Side-chain changes in a nanobody against the acetyltransferase YiiD

The surface covered by this nanobody consisted of a β-strand, a neighbouring helix with exposed hydrophobic side chains, and loops bearing charged residues. It belongs to a galactoside O-acetyltransferase from Gammaproteobacteria, probably YiiD, and the sequence shown may be just one domain. All structures and shifts in binding described here came from prediction, not measurement.

Target sequence: MERYYQFRWEMLRKPLHQPKGSERDAWDAMAHHQMVVDEEGNLVAVGRLYINADNEASIRFMAVDPSVQEKGLGTLMAMTLESVARQEGVKRVTCSAREDAVEFFAKLGFVSQGEITTPQTTPVRHFFDD

Starting nanobody: QVQLQESGGGLVQAGGSLRLSCAASGSTGEIVAMGWYRQAPGKEREFVATIISSGYTKYADSVKGRFTISRDNAKNTVYLQMNSLKPEDTAVYYCAVYDLIRRGYLELRLYWGQGTQVTVSS

Computed backbone of the complex, before any changes:
Amino acid sequence: MERYYQFRWEMLRKPLHQPKGSERDAWDAMAHHQMVVDEEGNLVAVGRLYINADNEASIRFMAVDPSVQEKGLGTLMAMTLESVARQEGVKRVTCSAREDAVEFFAKLGFVSQGEITTPQTTPVRHFFDD
Amino acid sequence: QVQLQESGGGLVQAGGSLRLSCAASGSTGEIVAMGWYRQAPGKEREFVATIISSGYTKYADSVKGRFTISRDNAKNTVYLQMNSLKPEDTAVYYCAVYDLIRRGYLELRLYWGQGTQVTVSS
Repeated sequence: MERYYQFRWEMLRKPLHQPKGSERDAWDAMAHHQMVVDEEGNLVAVGRLYINADNEASIRFMAVDPSVQEKGLGTLMAMTLESVARQEGVKRVTCSAREDAVEFFAKLGFVSQGEITTPQTTPVRHFFDD
Repeated sequence: QVQLQESGGGLVQAGGSLRLSCAASGSTGEIVAMGWYRQAPGKEREFVATIISSGYTKYADSVKGRFTISRDNAKNTVYLQMNSLKPEDTAVYYCAVYDLIRRGYLELRLYWGQGTQVTVSS
């Protein structure tokens, strides 16, 4: 797990000049964590699914190594986390999408829930079929 | 360790068809996605198509309507039917396979095939 949090910091916090520890929060202890590794065992992507007490799920801390050329990796990661949410009986999954990722999530069935805020993210949500 | 066996490449006239195959073996988890990428000389590897275990598919815009991806779950084999081939489709085609292993977290392992050459002559 240490390399997982190091990767999260390197991809999401270090470029914003934020300190070590800023990549973690209190919800990590109860969350579902995903790692993607290449054939050599190198970590190339991460993501997190958290399910709250009201049985609502969120995807956060999604990051892909920019050197990775695999298009569609983010799609697969999101689908895997949604599968876990469905197994837990969750009705919907929300994530905070950067502006450049909103169209990506829309193609997966997520719908924008509002305006872009500071930081430059907007909530998107995917309702599971009835 | 997952091992990939690709086949079906070759030389074909423009407007022709080819069918690529990729068989995966040696998985210790669940193969949740299989797909194809391609790389032309002097260009970056680009996404072509993917299919997940549920049957959901995604295609690059450049191949929509001409290529069809399919999967035989019993054989862990992915196929790419390529119709109406153009010279611009000339590339080395790579199989990509994603194996999911549960270890207290979700570990998704990516494997690449060695590539198969597709050449479309005008």

Numbering runs sequentially along each chain rather than following an antibody scheme. At the start, the binder's CDR3 lay along target strand residues H33 to V37, its CDR2 rested on target M79, and its framework met target E70 and K71. Each candidate was made from, and compared with, the best design so far, called the baseline. Changes were always in the binder.

1. When L108V was applied in CDR3, binding was predicted to stay about the same. The leucine had made backbone hydrogen bonds with target M35 and V37 while its side chain touched V36 and L76. Valine preserved all of this except the reach to L76, which suggests that this contact mattered little. The baseline kept its leucine.

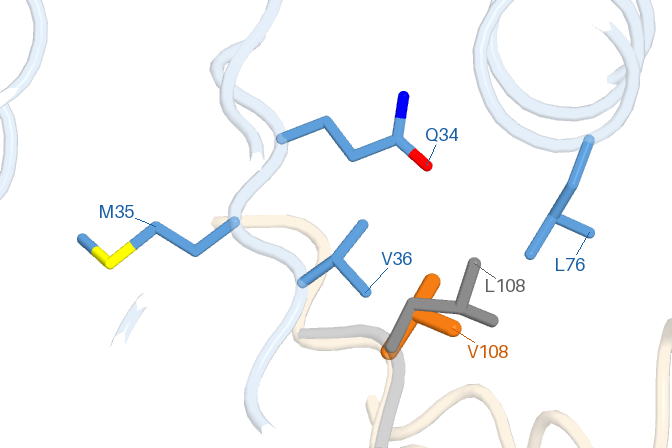
The L108V change, with the old side chain in gray, the new one in orange, and target Q34, M35, V36 and L76 in blue. Dashes in these pictures mark polar contacts in a single prediction; the text goes by what most predictions agree on, which may be fewer bonds.

2. Bearing the R109Y substitution in CDR3, the binder was predicted to bind less strongly. Arginine had rested against target V37, whereas the tyrosine candidate could not be placed reliably on the target. A rigid ring may suit this spot less than a flexible, positive side chain, but no modelled contacts could confirm that. The change was dropped.

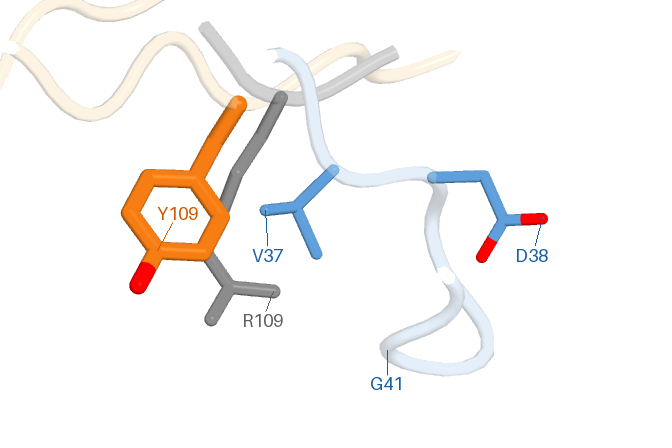
R109Y beside target V37, D38 and G41.

3. Against the baseline, Y56R in CDR2 likely tied on predicted binding. Tyrosine had leaned on target M79, and arginine maintained that contact while adding a salt bridge to target E82. An exposed ion pair must compete with water, which may be why it brought no clear benefit. Tyrosine stayed.

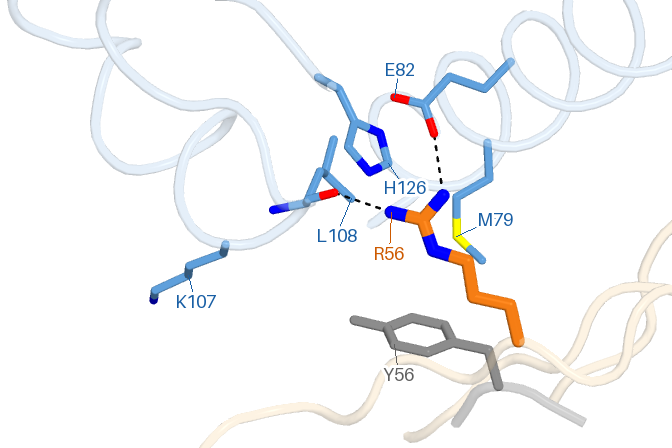
Y56R with target M79, E82, K107, L108 and H126.

4. Introduced into the baseline, L106A in CDR3 produced a predicted gain in binding. Alanine retained the backbone hydrogen bonds with target H33 and M35 and the contact with Q34, but gave up leucine's contact with V84. Elsewhere, binder Y56 gained packing and a hydrogen bond with target R86, and binder K58 reached target T75. Meanwhile binder L100, R102 and L108 lost touch with target T80, Q87 and L76, respectively. The binder may have settled into a more favorable position, although no single contact explained the gain. This candidate became the baseline.

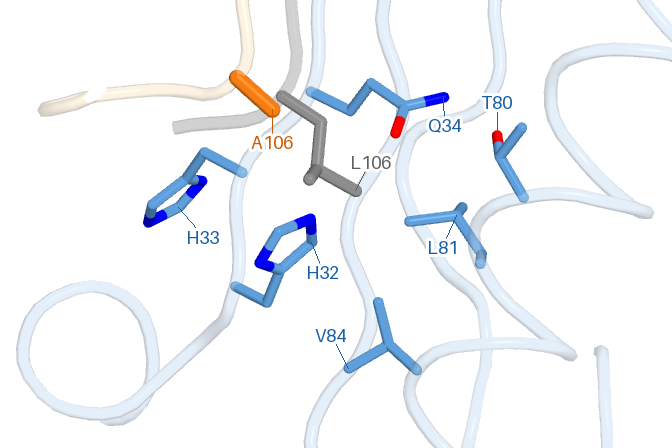
L106A near target H33, Q34, T80 and V84.

5. When L110S was applied in CDR3, binding was expected to strengthen. In the current baseline, this leucine's only steady contact was backbone hydrogen bonding with target V37. Serine preserved it and added a hydrogen bond from its hydroxyl to the V37 backbone. A small polar side chain can satisfy the exposed edge of a strand as a hydrocarbon cannot, which plausibly explained the gain. L110S was carried forward.

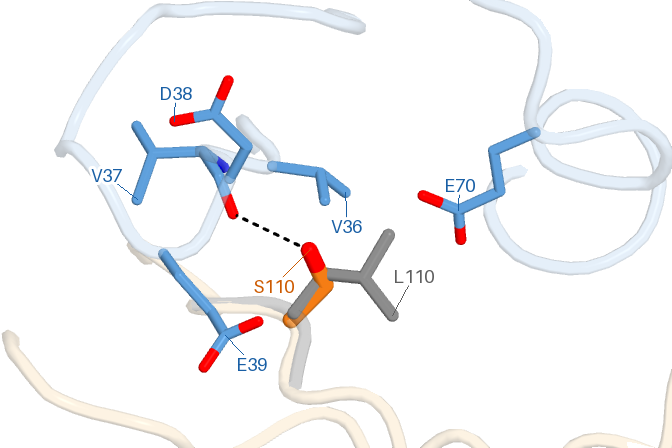
L110S alongside target V36, V37, D38 and E39.

6. Bearing Y56R on this newer baseline, the binder was predicted to bind with about the same strength. Tyrosine's packing and hydrogen bond with target R86 gave way to contact with M79, a salt bridge with E82 and a hydrogen bond to the backbone of target L108. Binder F47 and K58 also gained contacts with target K71 and K107, respectively, while binder R109 left target E39. The two arrangements appeared to be of similar worth, and the baseline stood.

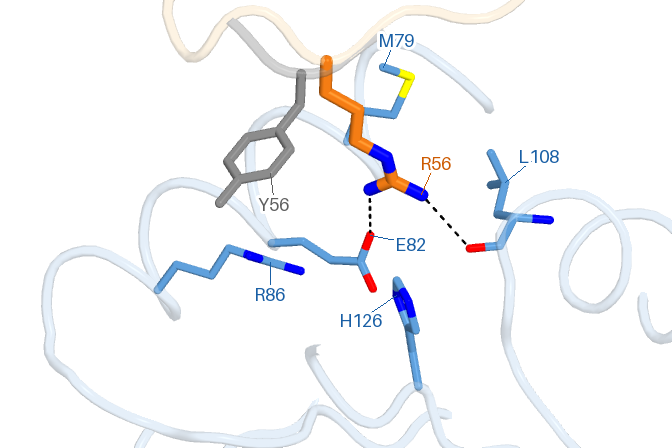
Y56R among target M79, E82, R86 and L108.

7. Against the baseline, Y56F came out as a likely tie in predicted binding. Phenylalanine still lay against target R86 but lacked the hydroxyl that had hydrogen bonded to it. That bond therefore seemed to contribute little, and the change was not adopted.

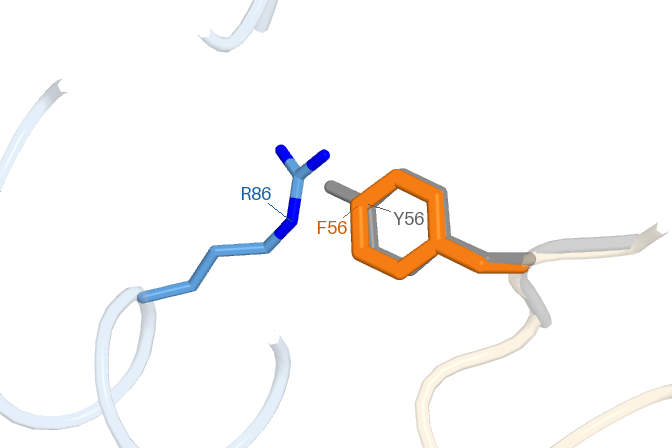
Y56F next to target R86.

8. Introduced together, Y56H, E107R, R109I and Y111S produced a large predicted loss in binding. In the baseline, binder Y56 had engaged target R86, while in CDR3, E107 had touched target M35 and V37, R109 had touched V37 and E39, and Y111 had touched E39. The candidate had no trustworthy modelled position. Altering so much of the segment along the target strand may have disturbed the pairing, but no one change could be blamed. All were discarded.

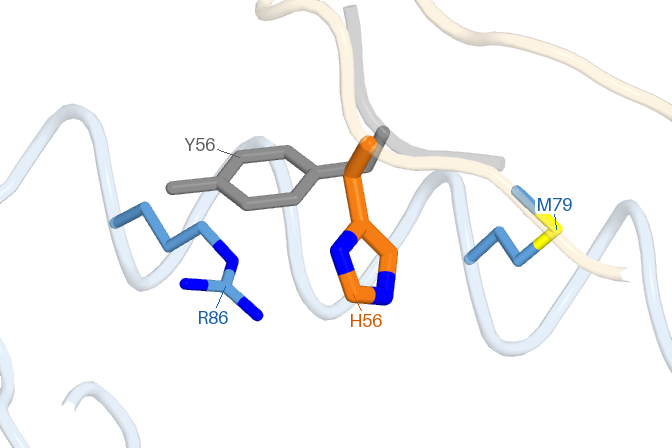
Y56H with target M79 and R86.

9. When I52L, Y56N, Y105P and A106I were applied together, predicted binding remained roughly level. In CDR2, L52 still met target M79, but N56 only grazed M79 and R86. In CDR3, P105 held on to target M1, H33 and M35 while losing tyrosine's contact with Y4 and hydrogen bond to Y5. Binder I106 kept alanine's backbone bonds and Q34 contact, so smallness was evidently no strict requirement there. Binder F47 replaced K58 against target T75, and K58 bonded to the backbone of target L108. Gains and losses may have cancelled, and the baseline remained.

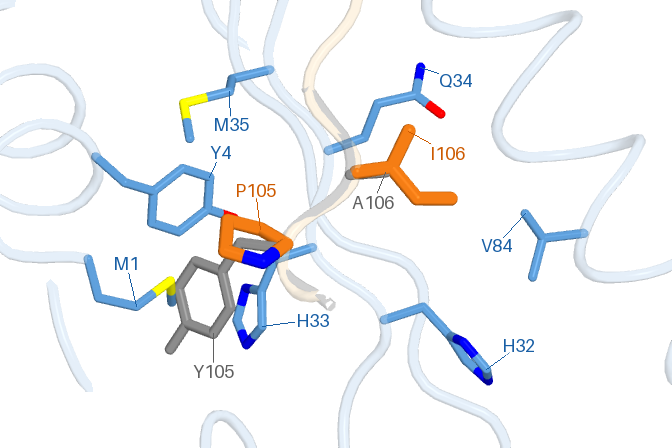
Y105P and A106I near target M1, Y4, H33, Q34 and M35.

10. Bearing Y56K, K58R, Y98F and A106N, the binder was expected to bind less strongly. Binder K56 put a positive charge close to target R86, where tyrosine had hydrogen bonded, and F98 in CDR3 lost tyrosine's hydrogen bond to target E70. New hydrogen bonds, from binder R58 to the backbone of target L108 and from binder N106 to target Q34, apparently did not compensate. Charge repulsion and the lost E70 bond were both plausible causes, though neither was isolated. The set was dropped.

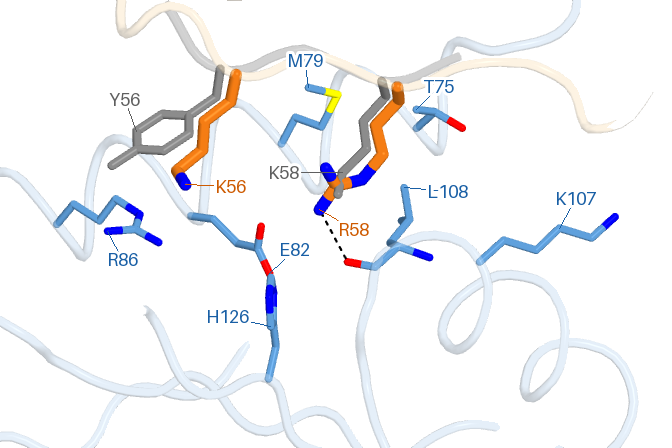
K58R and Y56K facing target T75, M79, E82, R86 and L108.

11. Against the baseline, V32Y in CDR1 likely lost on predicted binding. Both side chains touched target T80, and the differences lay elsewhere. Binder Y98 lost its hydrogen bond to target E70, Y105 lost contact with target H33, and A106 lost its backbone pairing with H33. Binder K58, A106 and W112 found new hydrogen bonds, but the bulky ring may have nudged CDR3 away from its preferred fit. Valine was retained.

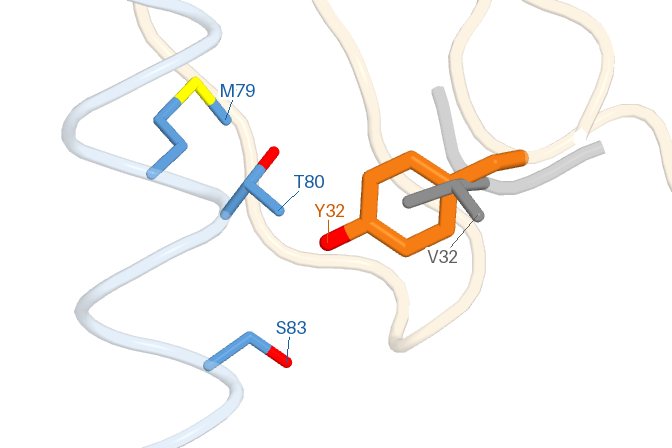
V32Y beside target M79, T80 and S83.

12. Introduced as a group, T28S, Y56R, K58F and Y111K produced a predicted gain in binding. Position 28 in CDR1 had no lasting target contact before or after. Binder R56 again traded target R86 for M79, E82 and the L108 backbone. In CDR2, F58 covered target T75, M79 and L108 as lysine had, and also reached K107. In CDR3, K111 kept tyrosine's contact with target E39 and added a salt bridge, while binder W112 gained a backbone hydrogen bond to E39 and R109 lost contact with it.

An aromatic ring suits a largely nonpolar patch, and lysine complements glutamate. Since Y56R alone had tied, these were reasonable sources of the gain, but neither was tested separately. All four changes entered the baseline.

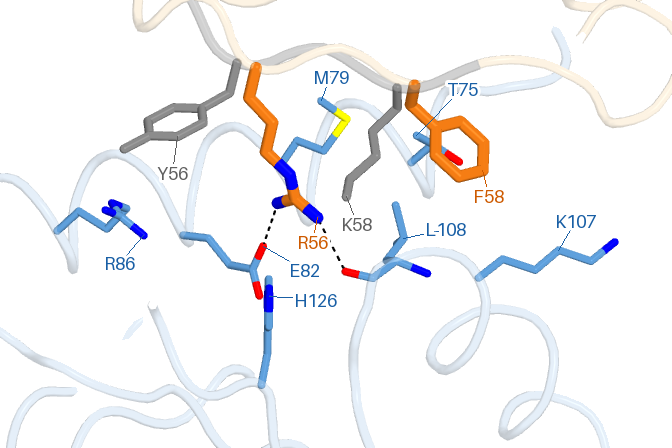
K58F and Y56R with target T75, M79, E82, K107 and L108.

13. When R56I, A106S, L108F and S110A were applied, binding was predicted to weaken. Binder I56 touched target R86 but gave up arginine's contacts, including the E82 salt bridge, and A110 lacked serine's side-chain bond to the target V37 backbone. Binder S106 added a hydrogen bond to target H32. Binder F108 reached target T80, which binder V32 no longer touched, and binder Y105 lost its hold on target Y4 and Y5. Removing the serine hydroxyl fitted the lesson of candidate 5, though its share of the loss was unknown. None of these changes was kept.

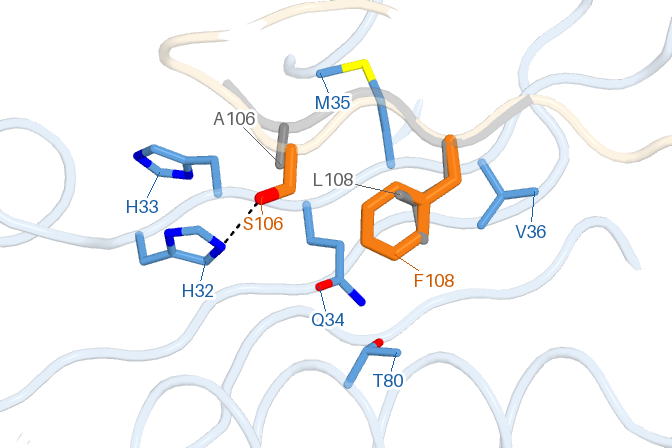
L108F and A106S near target H32, Q34, M35, V36 and T80.

14. Bearing T50V in CDR2, the binder showed essentially unchanged predicted binding. Threonine and valine have nearly the same shape, and both sat against target M79, so the hydroxyl seemed unimportant. Threonine remained in the baseline.

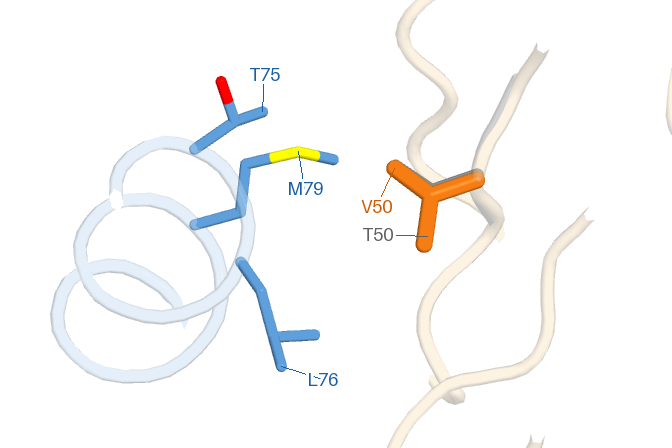
T50V with target T75, L76 and M79.

15. Against the baseline, E107D in CDR3 likely lost on predicted binding, and by a wide margin. Glutamate had lain across target M35 and V37, whereas aspartate only brushed Q34 and M35. Binder V32 also lost target T80, and binder Y105 lost target Y4 and Y5. Because the charge was the same, length seemed to matter: glutamate's extra methylene can cover nonpolar neighbours while holding the carboxylate farther out. Aspartate also favors strand conformations less. Glutamate stayed.

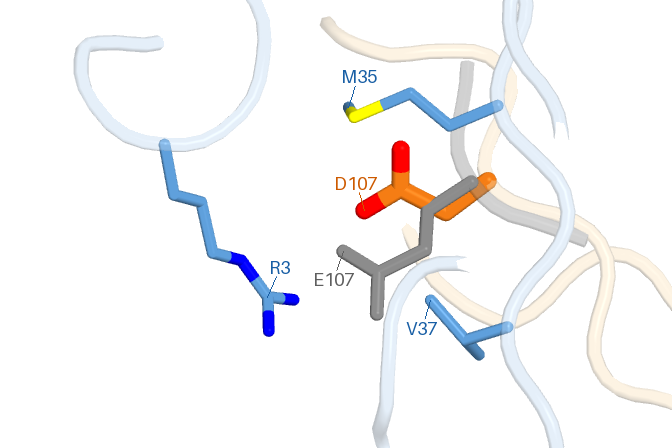
E107D near target R3, M35 and V37.

16. Introduced together, R56S, F58Y, A106E and L108V produced a large computed loss in binding. Binder R56 and F58 had covered the area around target M79, while binder A106 and L108 had paired with the target strand. The candidate could not be positioned with confidence, so the cause remained open. L108V alone had been tolerated on an earlier baseline, making it a less likely sole culprit. The baseline was left as it was.

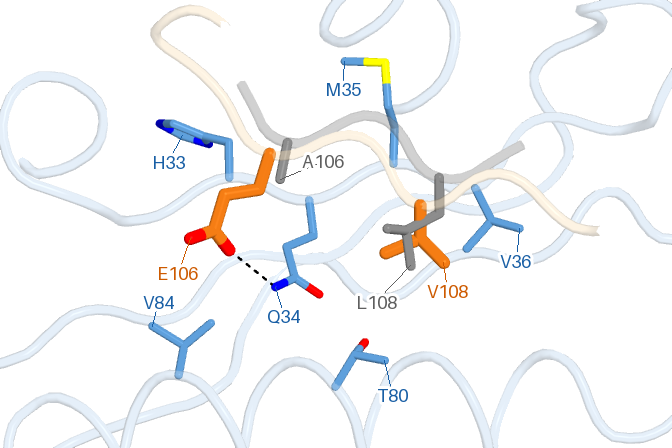
L108V and A106E along target H33, Q34, M35 and V36.

17. When F58L, Y98F, G104P and L108E were applied, binding was predicted to weaken sharply. Binder F58 had covered target T75, M79, K107 and L108, Y98 had hydrogen bonded to target E70, and G104 had hardly met target H33. Binder L108 had nestled against target Q34 and V36. No dependable complex emerged. A charge beside V36 or a proline constraining CDR3 could each have been costly, but the effects could not be separated. These changes were set aside.

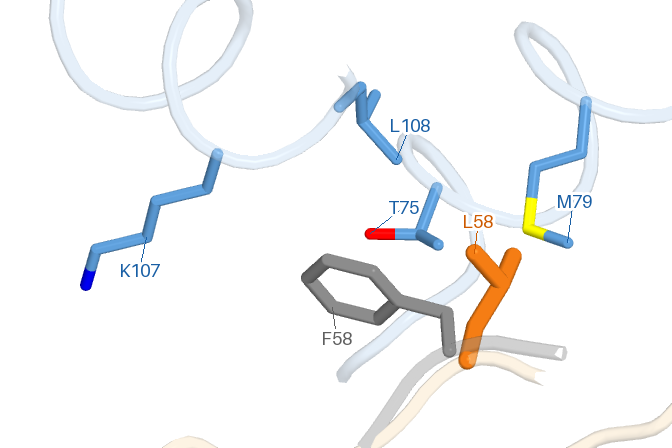
F58L, with the variant laid onto the earlier design's pose, beside target T75, M79, K107 and L108.

The best design overall was candidate 12, which carried T28S, Y56R, K58F, L106A, L110S and Y111K. It had a confidently modelled interface and was predicted to bind far better than the starting nanobody.

Final nanobody: QVQLQESGGGLVQAGGSLRLSCAASGSSGEIVAMGWYRQAPGKEREFVATIISSGRTFYADSVKGRFTISRDNAKNTVYLQMNSLKPEDTAVYYCAVYDLIRRGYAELRSKWGQGTQVTVSS

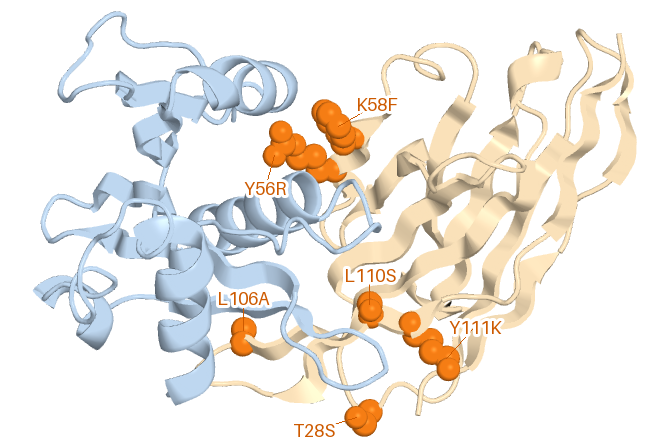
The whole final complex, with the target in pale blue, the binder in pale orange, and side chains that differ from the start as orange spheres.

The predictions favored a binder whose CDR3 paired with target H33, M35 and V37 through the backbones of positions 106, 108 and 110. Along that stretch they favored alanine over leucine at 106, glutamate's length at 107, a nonpolar residue at 108 against target V36, and serine at 110 to bond with the strand edge. Binder Y98 and W112 met target E70, and a lysine at 111 complemented target E39, although its benefit was seen only in combination.

Around target M79, the predictions favored nonpolar packing from binder positions 50, 52 and 58, with phenylalanine at 58 in the best combination. Position 56 was permissive, accepting tyrosine, phenylalanine or arginine. Binder framework residues E44 and D61 completed the interface through salt bridges with target K71 and K107.

The clearest changes to avoid were aspartate at binder position 107 and tyrosine at 32 or 109. On weaker evidence from combined changes, the predictions also argued against a positive charge left close to target R86, removal of the binder Y98 hydroxyl, and acidic residues at binder positions 106 or 108.